Side-chain changes in an antibody Fv against a Rhizobiaceae response regulatory domain

The starting design is an antibody Fv: VH: QVQLVQSGAEVKKPGSSVKVSCKASGGTFGSNGLSWVRQAPGQGLEYLGYIFPEFDTTRYNQKFKGRVTITADKSTSTAYMELSSLRSEDTAVYYCARGTGWEQISGQLQYWGQGTMVTVSS VL: DVVMTQSPLSLPVTLGQPASISCRSSQSPVDSKRRIYRYWFQQRPGQSPRRLIYKGSNRDSGVPDRFSGSGSGTDFTLKISRVEAEDVGVYYCMQSYQGLTTFGQGTKLEIK

Its target is a response regulatory domain-containing protein from Rhizobiaceae: MRILVVDREFLVAMEVEAVLAEALPCEVQIATPRNYAVELERARFNVIVIDSALIDAENGEAARRLRASGAGLVFTTLGFEDMAGMQGWDGITVVSKPFDDHHLVEAVKNAARV

Structure prediction before any mutation:
Amino acid sequence: MRILVVDREFLVAMEVEAVLAEALPCEVQIATPRNYAVELERARFNVIVIDSALIDAENGEAARRLRASGAGLVFTTLGFEDMAGMQGWDGITVVSKPFDDHHLVEAVKNAARV
Amino acid sequence: QVQLVQSGAEVKKPGSSVKVSCKASGGTFGSNGLSWVRQAPGQGLEYLGYIFPEFDTTRYNQKFKGRVTITADKSTSTAYMELSSLRSEDTAVYYCARGTGWEQISGQLQYWGQGTMVTVSS
Amino acid sequence: DVVMTQSPLSLPVTLGQPASISCRSSQSPVDSKRRIYRYWFQQRPGQSPRRLIYKGSNRDSGVPDRFSGSGSGTDFTLKISRVEAEDVGVYYCMQSYQGLTTFGQGTKLEIK
């Protein structure tokens, strides 16, 4: 299972990699908002774990790119249940920061099945 | 295949600075962390710090805080380590190391440069 | 500061016999608040270090299966099931936390 983790903060991205690599047979690539689109062109991923702050509901460009990737999606958030950028993403798993390890792992497993 | 090629040996006087280069080929340079490690003659390995260019993140071993500076130039796929206020005990082989895989943790210190001898003598 | 203590520092071994190198961290690698990773390196005379084991027990590609890593708590071990002449060198344990690492002092393996 190939997983792309997108976050602006290195230690957050690294923590997500650590949690997933401990619990799953997976390969994890970390990326930033500036370069994740390039990484999507270079490889296919089963799951993308992405900071919900990167989603612009008005523009839709990140949304189009993520939907076009064919990957399962997990959004990470700073604890909002109702985020403006997440409207139109019904059924997408959201995981709050700071992460519960089990919740993050289950979210990724479920996203990989779809 | 990832390869790390370092700059040549240097002889320095106490109180001066040295800047060692590490040119990476293979893989995506900015998408992996790159570390610096040194080894004094007959001694063990000592970690200096790392840079992750894509995240603009640099972290240092606190022992060297204020004397070591790690930088990178993505356009040339080259990392640098500069050590200032050199002392005789800084005489060592300096290595760069990085991963080639997708994962930062699994790739940590996976591939090593050939080393650069830095000699500090009066 | 984290201290990594290797034992023994010198390890003379008869060819074909097992060898075991222990490493103890002053900081728990399994503290629930910290994700700490363990690695083993080999340095043959005149060469750059070579990674053998990553994340506790995973062998790197090309590392013979006679090498194994294990451990719990603050203690972890590298084992060589049958020592060969090519295994001569210095072995280092390493602990990593958030990318910052600390090496043990090294164990010199020699054929007696």

HC and LC mark the binder's heavy and light chains, numbered sequentially rather than by an antibody scheme. CDR-H2 sits against target Phe10 and Ile30 to Thr32, CDR-H3 spans the target's Glu17 helix and Val28 strand, and CDR-L1 reaches target Glu15 and Asp101. All complexes are modelled, so every outcome is a prediction, not a measurement. Each mutant is compared with its parent, the best design so far.

1. Problem: Is HC F52V with LC Y37Q harmful or helpful? Solution: Very helpful, the prediction says, and this mutant becomes the parent. HC Val52 keeps target Phe10 but releases Ile30, while LC Gln37 gives up a marginal touch on target Ala18. HC Arg59, Gln104 and Ile105 gain packing on target Leu11, Phe10 and Met14, respectively. Smaller side chains may let the loops settle against the helix, though neither change is tested alone.

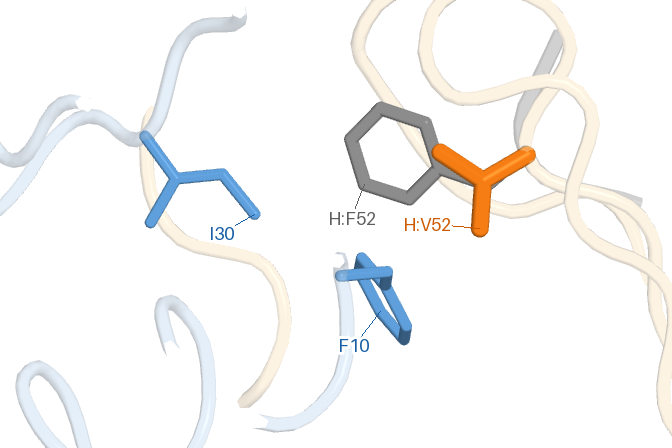
HC F52V beside target Phe10 and Ile30, with the old side chain gray, the new orange and target residues blue. Here and below, any dashes link polar atoms that lie close in one sampled model; the text counts only contacts that most of the models share.

2. Problem: What would you expect HC F55Y with LC Q98R to do to binding? Solution: Probably weaken it greatly, as no reliable complex is predicted. In the parent, HC Phe55 nestles among target Arg8 to Phe10 and Ile30 to Thr32, and LC Gln98 lies against target Leu11. An added hydroxyl or charge may fit these sites poorly.

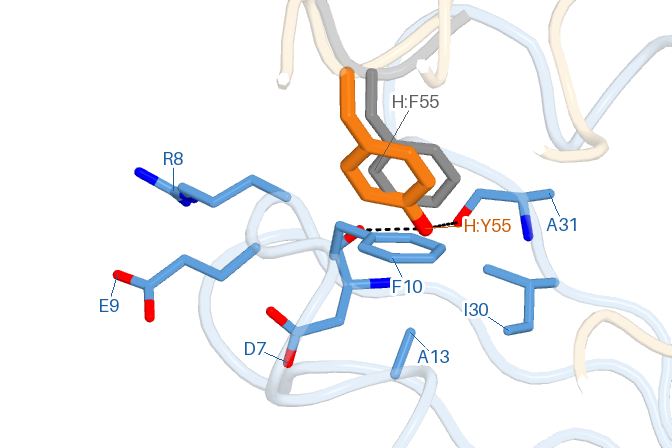
HC F55Y among target Arg8, Glu9, Phe10 and Ile30.

3. Problem: Is the combination of HC Y50F, V52I and W102R an upgrade? Solution: No, a large predicted downgrade, with no dependable placement. The parent's HC Tyr50 and Val52 both touch target Phe10, and HC Trp102 rests on target Arg2 and Gln29. A disturbed fit at either patch could be responsible.

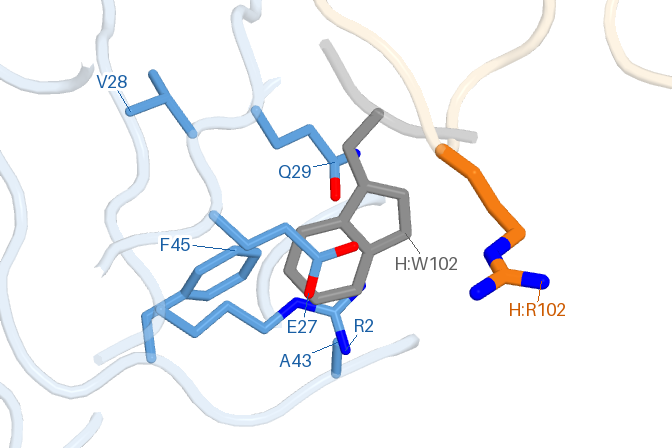
HC W102R near target Arg2, Glu27 and Gln29.

4. Problem: Would you rate HC P53K with LC K33F positive, negative or null for affinity? Solution: Negative, as modelled. LC Lys33 forms a salt bridge with target Asp101 and a hydrogen bond to the backbone of target Phe99, and phenylalanine can supply neither. HC position 53 has no lasting contact either way, although removing its proline might reshape the loop.

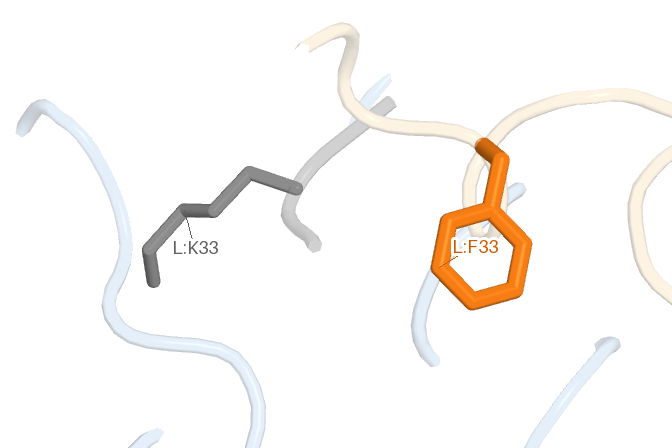
LC K33F, with the old binder laid onto the new pose and no target residue near enough to draw.

5. Problem: Plainly, do HC W102R and E103S help or harm binding? Solution: They help, by prediction, and both are carried forward. HC Ser103 hydrogen-bonds to target Glu17, where glutamate sets acid beside acid. That relief may outweigh lost packing on the target strand and HC Arg102's nearness to the like-charged target Arg2. Mutant 3 shares W102R, so its companions seem to matter.

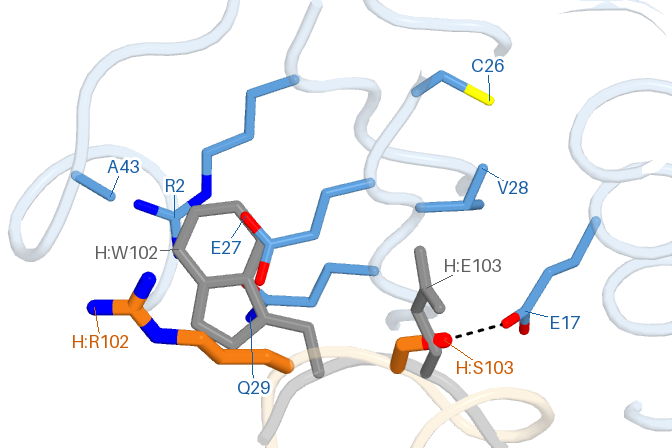
HC W102R and E103S with target Arg2, Glu17, Glu27 and Val28.

6. Problem: Is LC R35T with LC G99D harmful or helpful? Solution: Harmful, according to the prediction. LC Thr35 still touches target Ala18 and Glu22 but lacks arginine's salt bridges to Glu22 and Asp101. LC Asp99 meets target Leu11, a nonpolar neighbor that probably offers a carboxylate little, and HC Arg59 loses that contact.

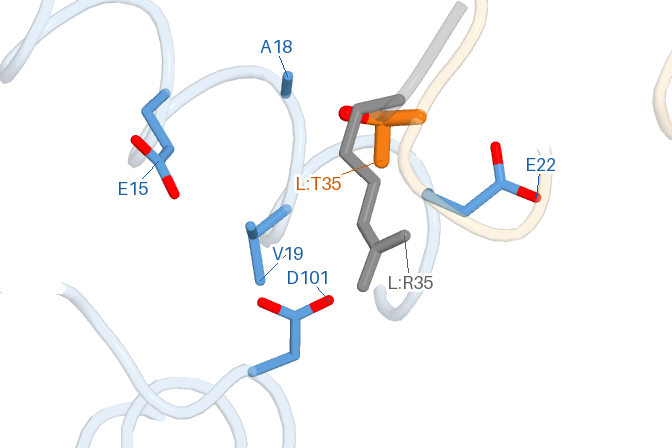
LC R35T facing target Ala18, Val19, Glu22 and Asp101.

7. Problem: What should HC E54R, R102K and S103D do to binding, if anything? Solution: They are expected to weaken it sharply, and no trustworthy pose emerges. The parent's HC Glu54 pairs with target Arg34, and HC Ser103 bonds to target Glu17. Arginine and aspartate would put like charges together at both sites, a plausible cause.

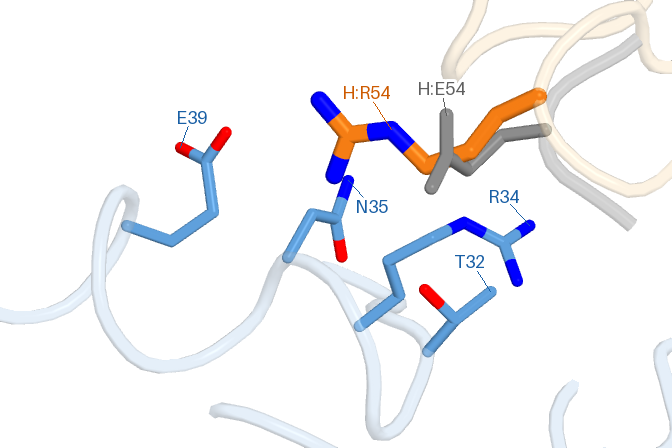
HC E54R, laid onto the parent's pose, near target Thr32, Arg34 and Asn35.

8. Problem: Are HC E54D and R102F with LC Q37A an upgrade? Solution: No, more of a predicted sidegrade, so the parent stays. HC Phe102 replaces charge repulsion with packing on target Arg2 and adds a backbone hydrogen bond to target Gln29. The shorter HC Asp54 bonds to target Asn35 but loses Thr32 and Arg34, while LC Ala37 has no stable contact. Gains and losses may cancel.

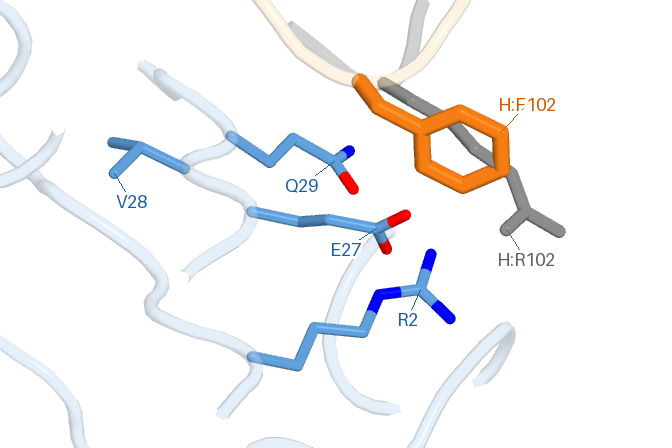
HC R102F beside target Arg2, Glu27 and Gln29.

9. Problem: Is HC F55R with HC S106A positive, negative or null for affinity? Solution: Strongly negative, by prediction, with no convincing complex. HC Ser106 only grazes target Glu17 in the parent, so suspicion falls on HC position 55, where a flexible, charged chain replaces a ring lodged against target Phe10 and Ile30, near Arg8.

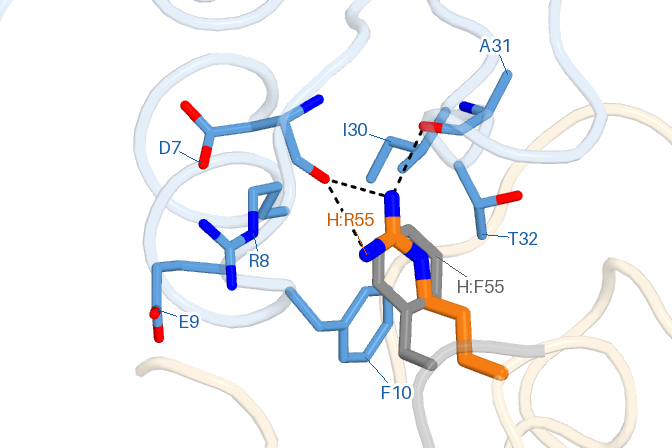
HC F55R among target Arg8, Phe10, Ile30 and Thr32.

10. Problem: Put simply, do HC F55N and S106R help or harm? Solution: They harm predicted binding severely, leaving the pose uncertain. A small polar asparagine probably cannot cover the surface under HC Phe55, although the bulky HC Arg106 may contribute.

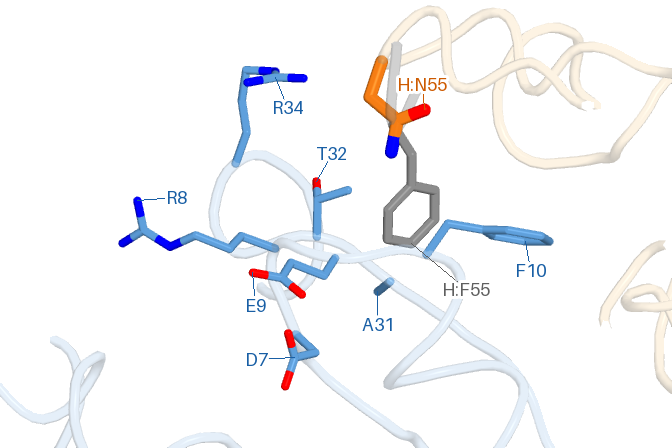
HC F55N, laid onto the parent's pose, near target Arg8, Phe10 and Thr32.

11. Problem: Are HC R102F and Q104Y harmful or helpful? Solution: Neither, as computed, and the parent is retained. HC Phe102 leans on target Arg2, and HC Tyr104 adds target Met14 to glutamine's contacts. LC Arg35, however, loses its salt bridge to target Glu22, perhaps offsetting the extra packing.

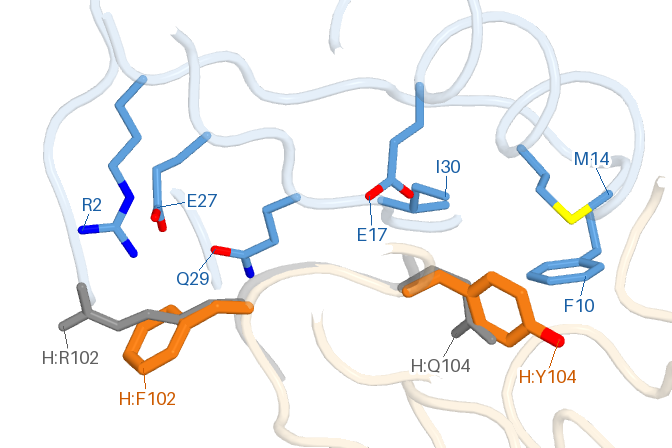
HC Q104Y and R102F with target Arg2, Phe10, Met14 and Glu17.

12. Problem: How would you expect HC E54D and F55G to affect binding? Solution: A large weakening is predicted. With no side chain, HC Gly55 merely brushes target Phe10 and Thr32, and HC Tyr50 also slips off Phe10. HC Asp54 bonds to target Asn35 as it does in the neutral mutant 8, making the missing ring the likelier cause.

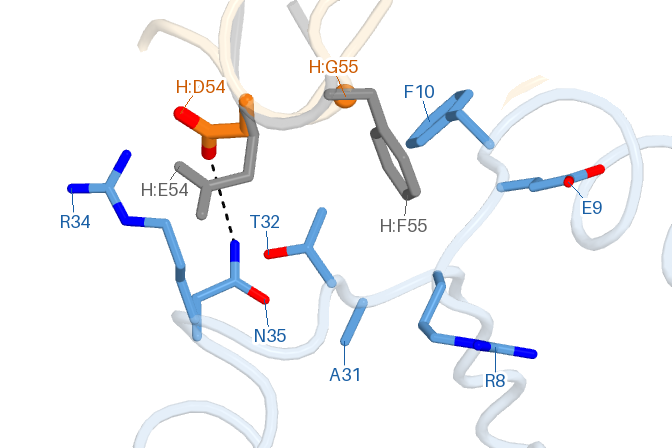
HC F55G and E54D with target Phe10, Thr32, Arg34 and Asn35.

13. Problem: Is HC Y50D with HC R102K an upgrade? Solution: No, a steep downgrade in predicted binding. HC Asp50 loses tyrosine's contact with target Phe10, while HC Lys102 remains near target Arg2 and picks up Gln29. Since lysine preserves the charge, trading a ring for an acid beside a hydrophobic residue probably costs more.

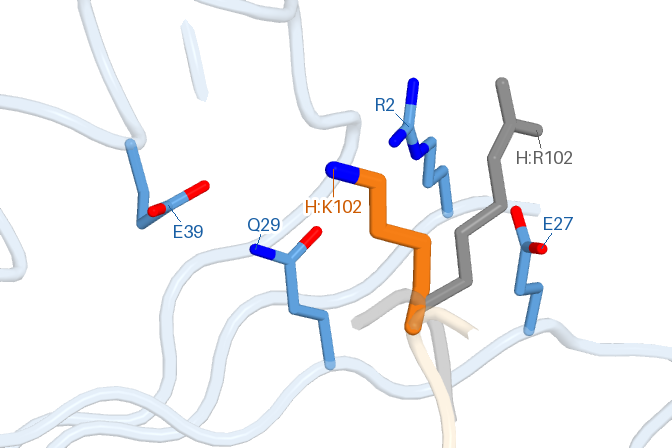
HC R102K near target Arg2, Glu27 and Gln29.

14. Problem: How does HC F55L with LC R35Y rate for affinity: positive, negative or null? Solution: Negative, in the prediction. HC Leu55 holds target Phe10 and Ile30 to Thr32 but misses Arg8 and Glu9, suggesting that leucine only partly replaces the ring. LC Tyr35 hydrogen-bonds to target Glu15 but forfeits the salt bridges to Glu22 and Asp101. Either loss could matter.

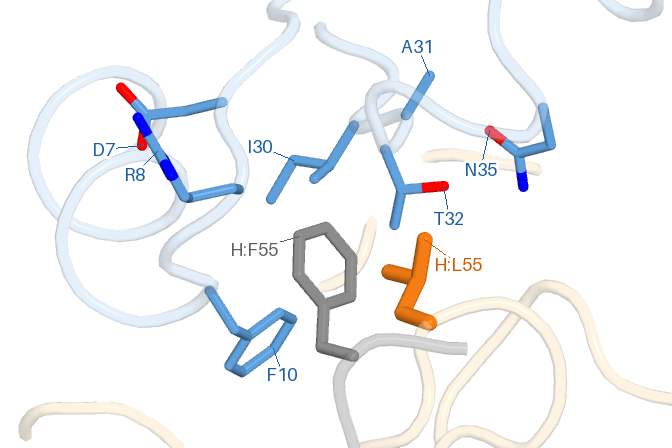
HC F55L among target Arg8, Phe10, Ile30 and Thr32.

15. Problem: In plain terms, do HC S31Q and E54Y help or harm? Solution: They harm modelled binding. HC Tyr54 only skims target Thr32 and Asn35, losing glutamate's hydrogen bonds and its salt bridge to target Arg34. HC position 31 is peripheral before and after, so those lost polar links seem the better explanation.

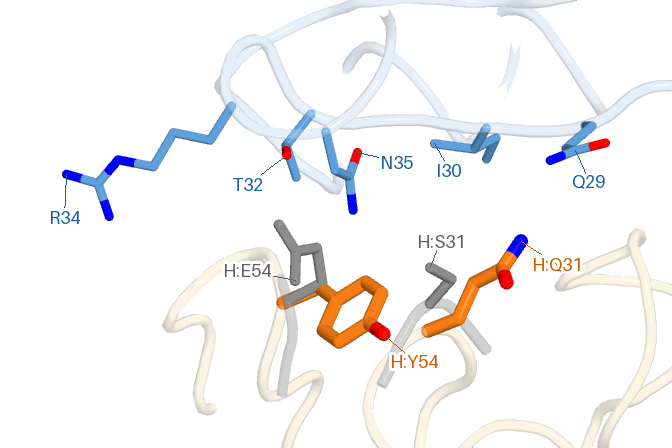
HC E54Y and S31Q with target Gln29, Thr32, Arg34 and Asn35.

16. Problem: Are HC E54D and S106H with LC R35H harmful or helpful? Solution: Helpful, as predicted, and all are kept. LC His35 stays against target Ala18 and Val19 and holds Glu22 and Asp101 through hydrogen bonds instead of salt bridges. HC Asp54 bonds to target Asn35 while giving up Thr32 and Arg34, and HC His106 makes no persistent contact. These contacts do not clearly explain the gain.

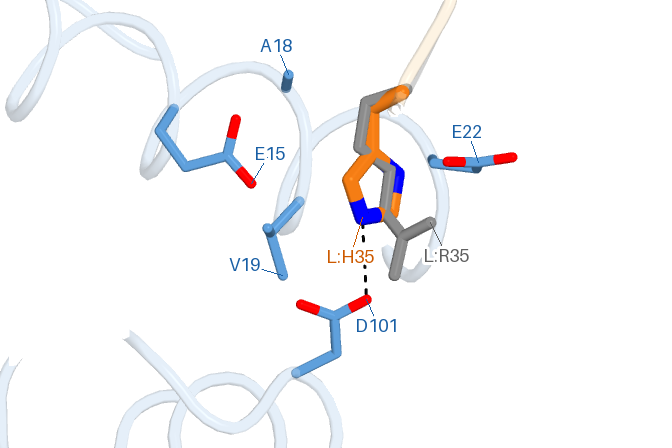
LC R35H facing target Ala18, Val19, Glu22 and Asp101.

Mutant 16 is the best design overall, with a confidently modelled interface and predicted binding far better than the start's. It carries HC F52V, E54D, W102R, E103S and S106H, plus LC R35H and Y37Q.

Its sequence is: VH: QVQLVQSGAEVKKPGSSVKVSCKASGGTFGSNGLSWVRQAPGQGLEYLGYIVPDFDTTRYNQKFKGRVTITADKSTSTAYMELSSLRSEDTAVYYCARGTGRSQIHGQLQYWGQGTMVTVSS VL: DVVMTQSPLSLPVTLGQPASISCRSSQSPVDSKRHIQRYWFQQRPGQSPRRLIYKGSNRDSGVPDRFSGSGSGTDFTLKISRVEAEDVGVYYCMQSYQGLTTFGQGTKLEIK

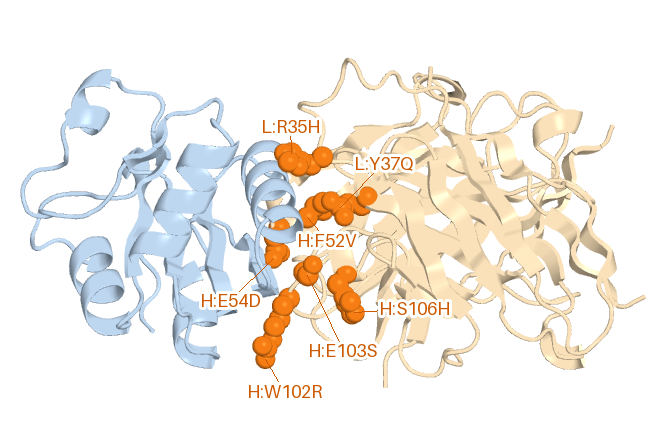
The final complex, with the target pale blue, the binder pale orange and side chains that differ from the start as orange spheres.

What does this target want from a binder? Changes always come in groups here, so single-position preferences are inferences. The predictions favor close packing around target Phe10 and Ile30, built from HC Phe55, an aromatic Tyr50 and a compact Val52, supported by HC Thr57 and Gln104. At target Glu17 they favor a small, neutral hydrogen-bonding residue at HC 103, alongside backbone bonds from HC Gln104 and Ile105. They also favor an acid at HC 54, near target Arg34 and Asn35, and a donor at LC 35, histidine or arginine, that reaches both target Glu22 and Asp101. HC 102 appears more permissive, accepting arginine or phenylalanine.

Above all, the predictions argue against replacing HC Phe55, since every mutant that does so fares worse. They also discourage an acid at HC 50 or 103, arginine or tyrosine at HC 54, and phenylalanine in place of LC Lys33.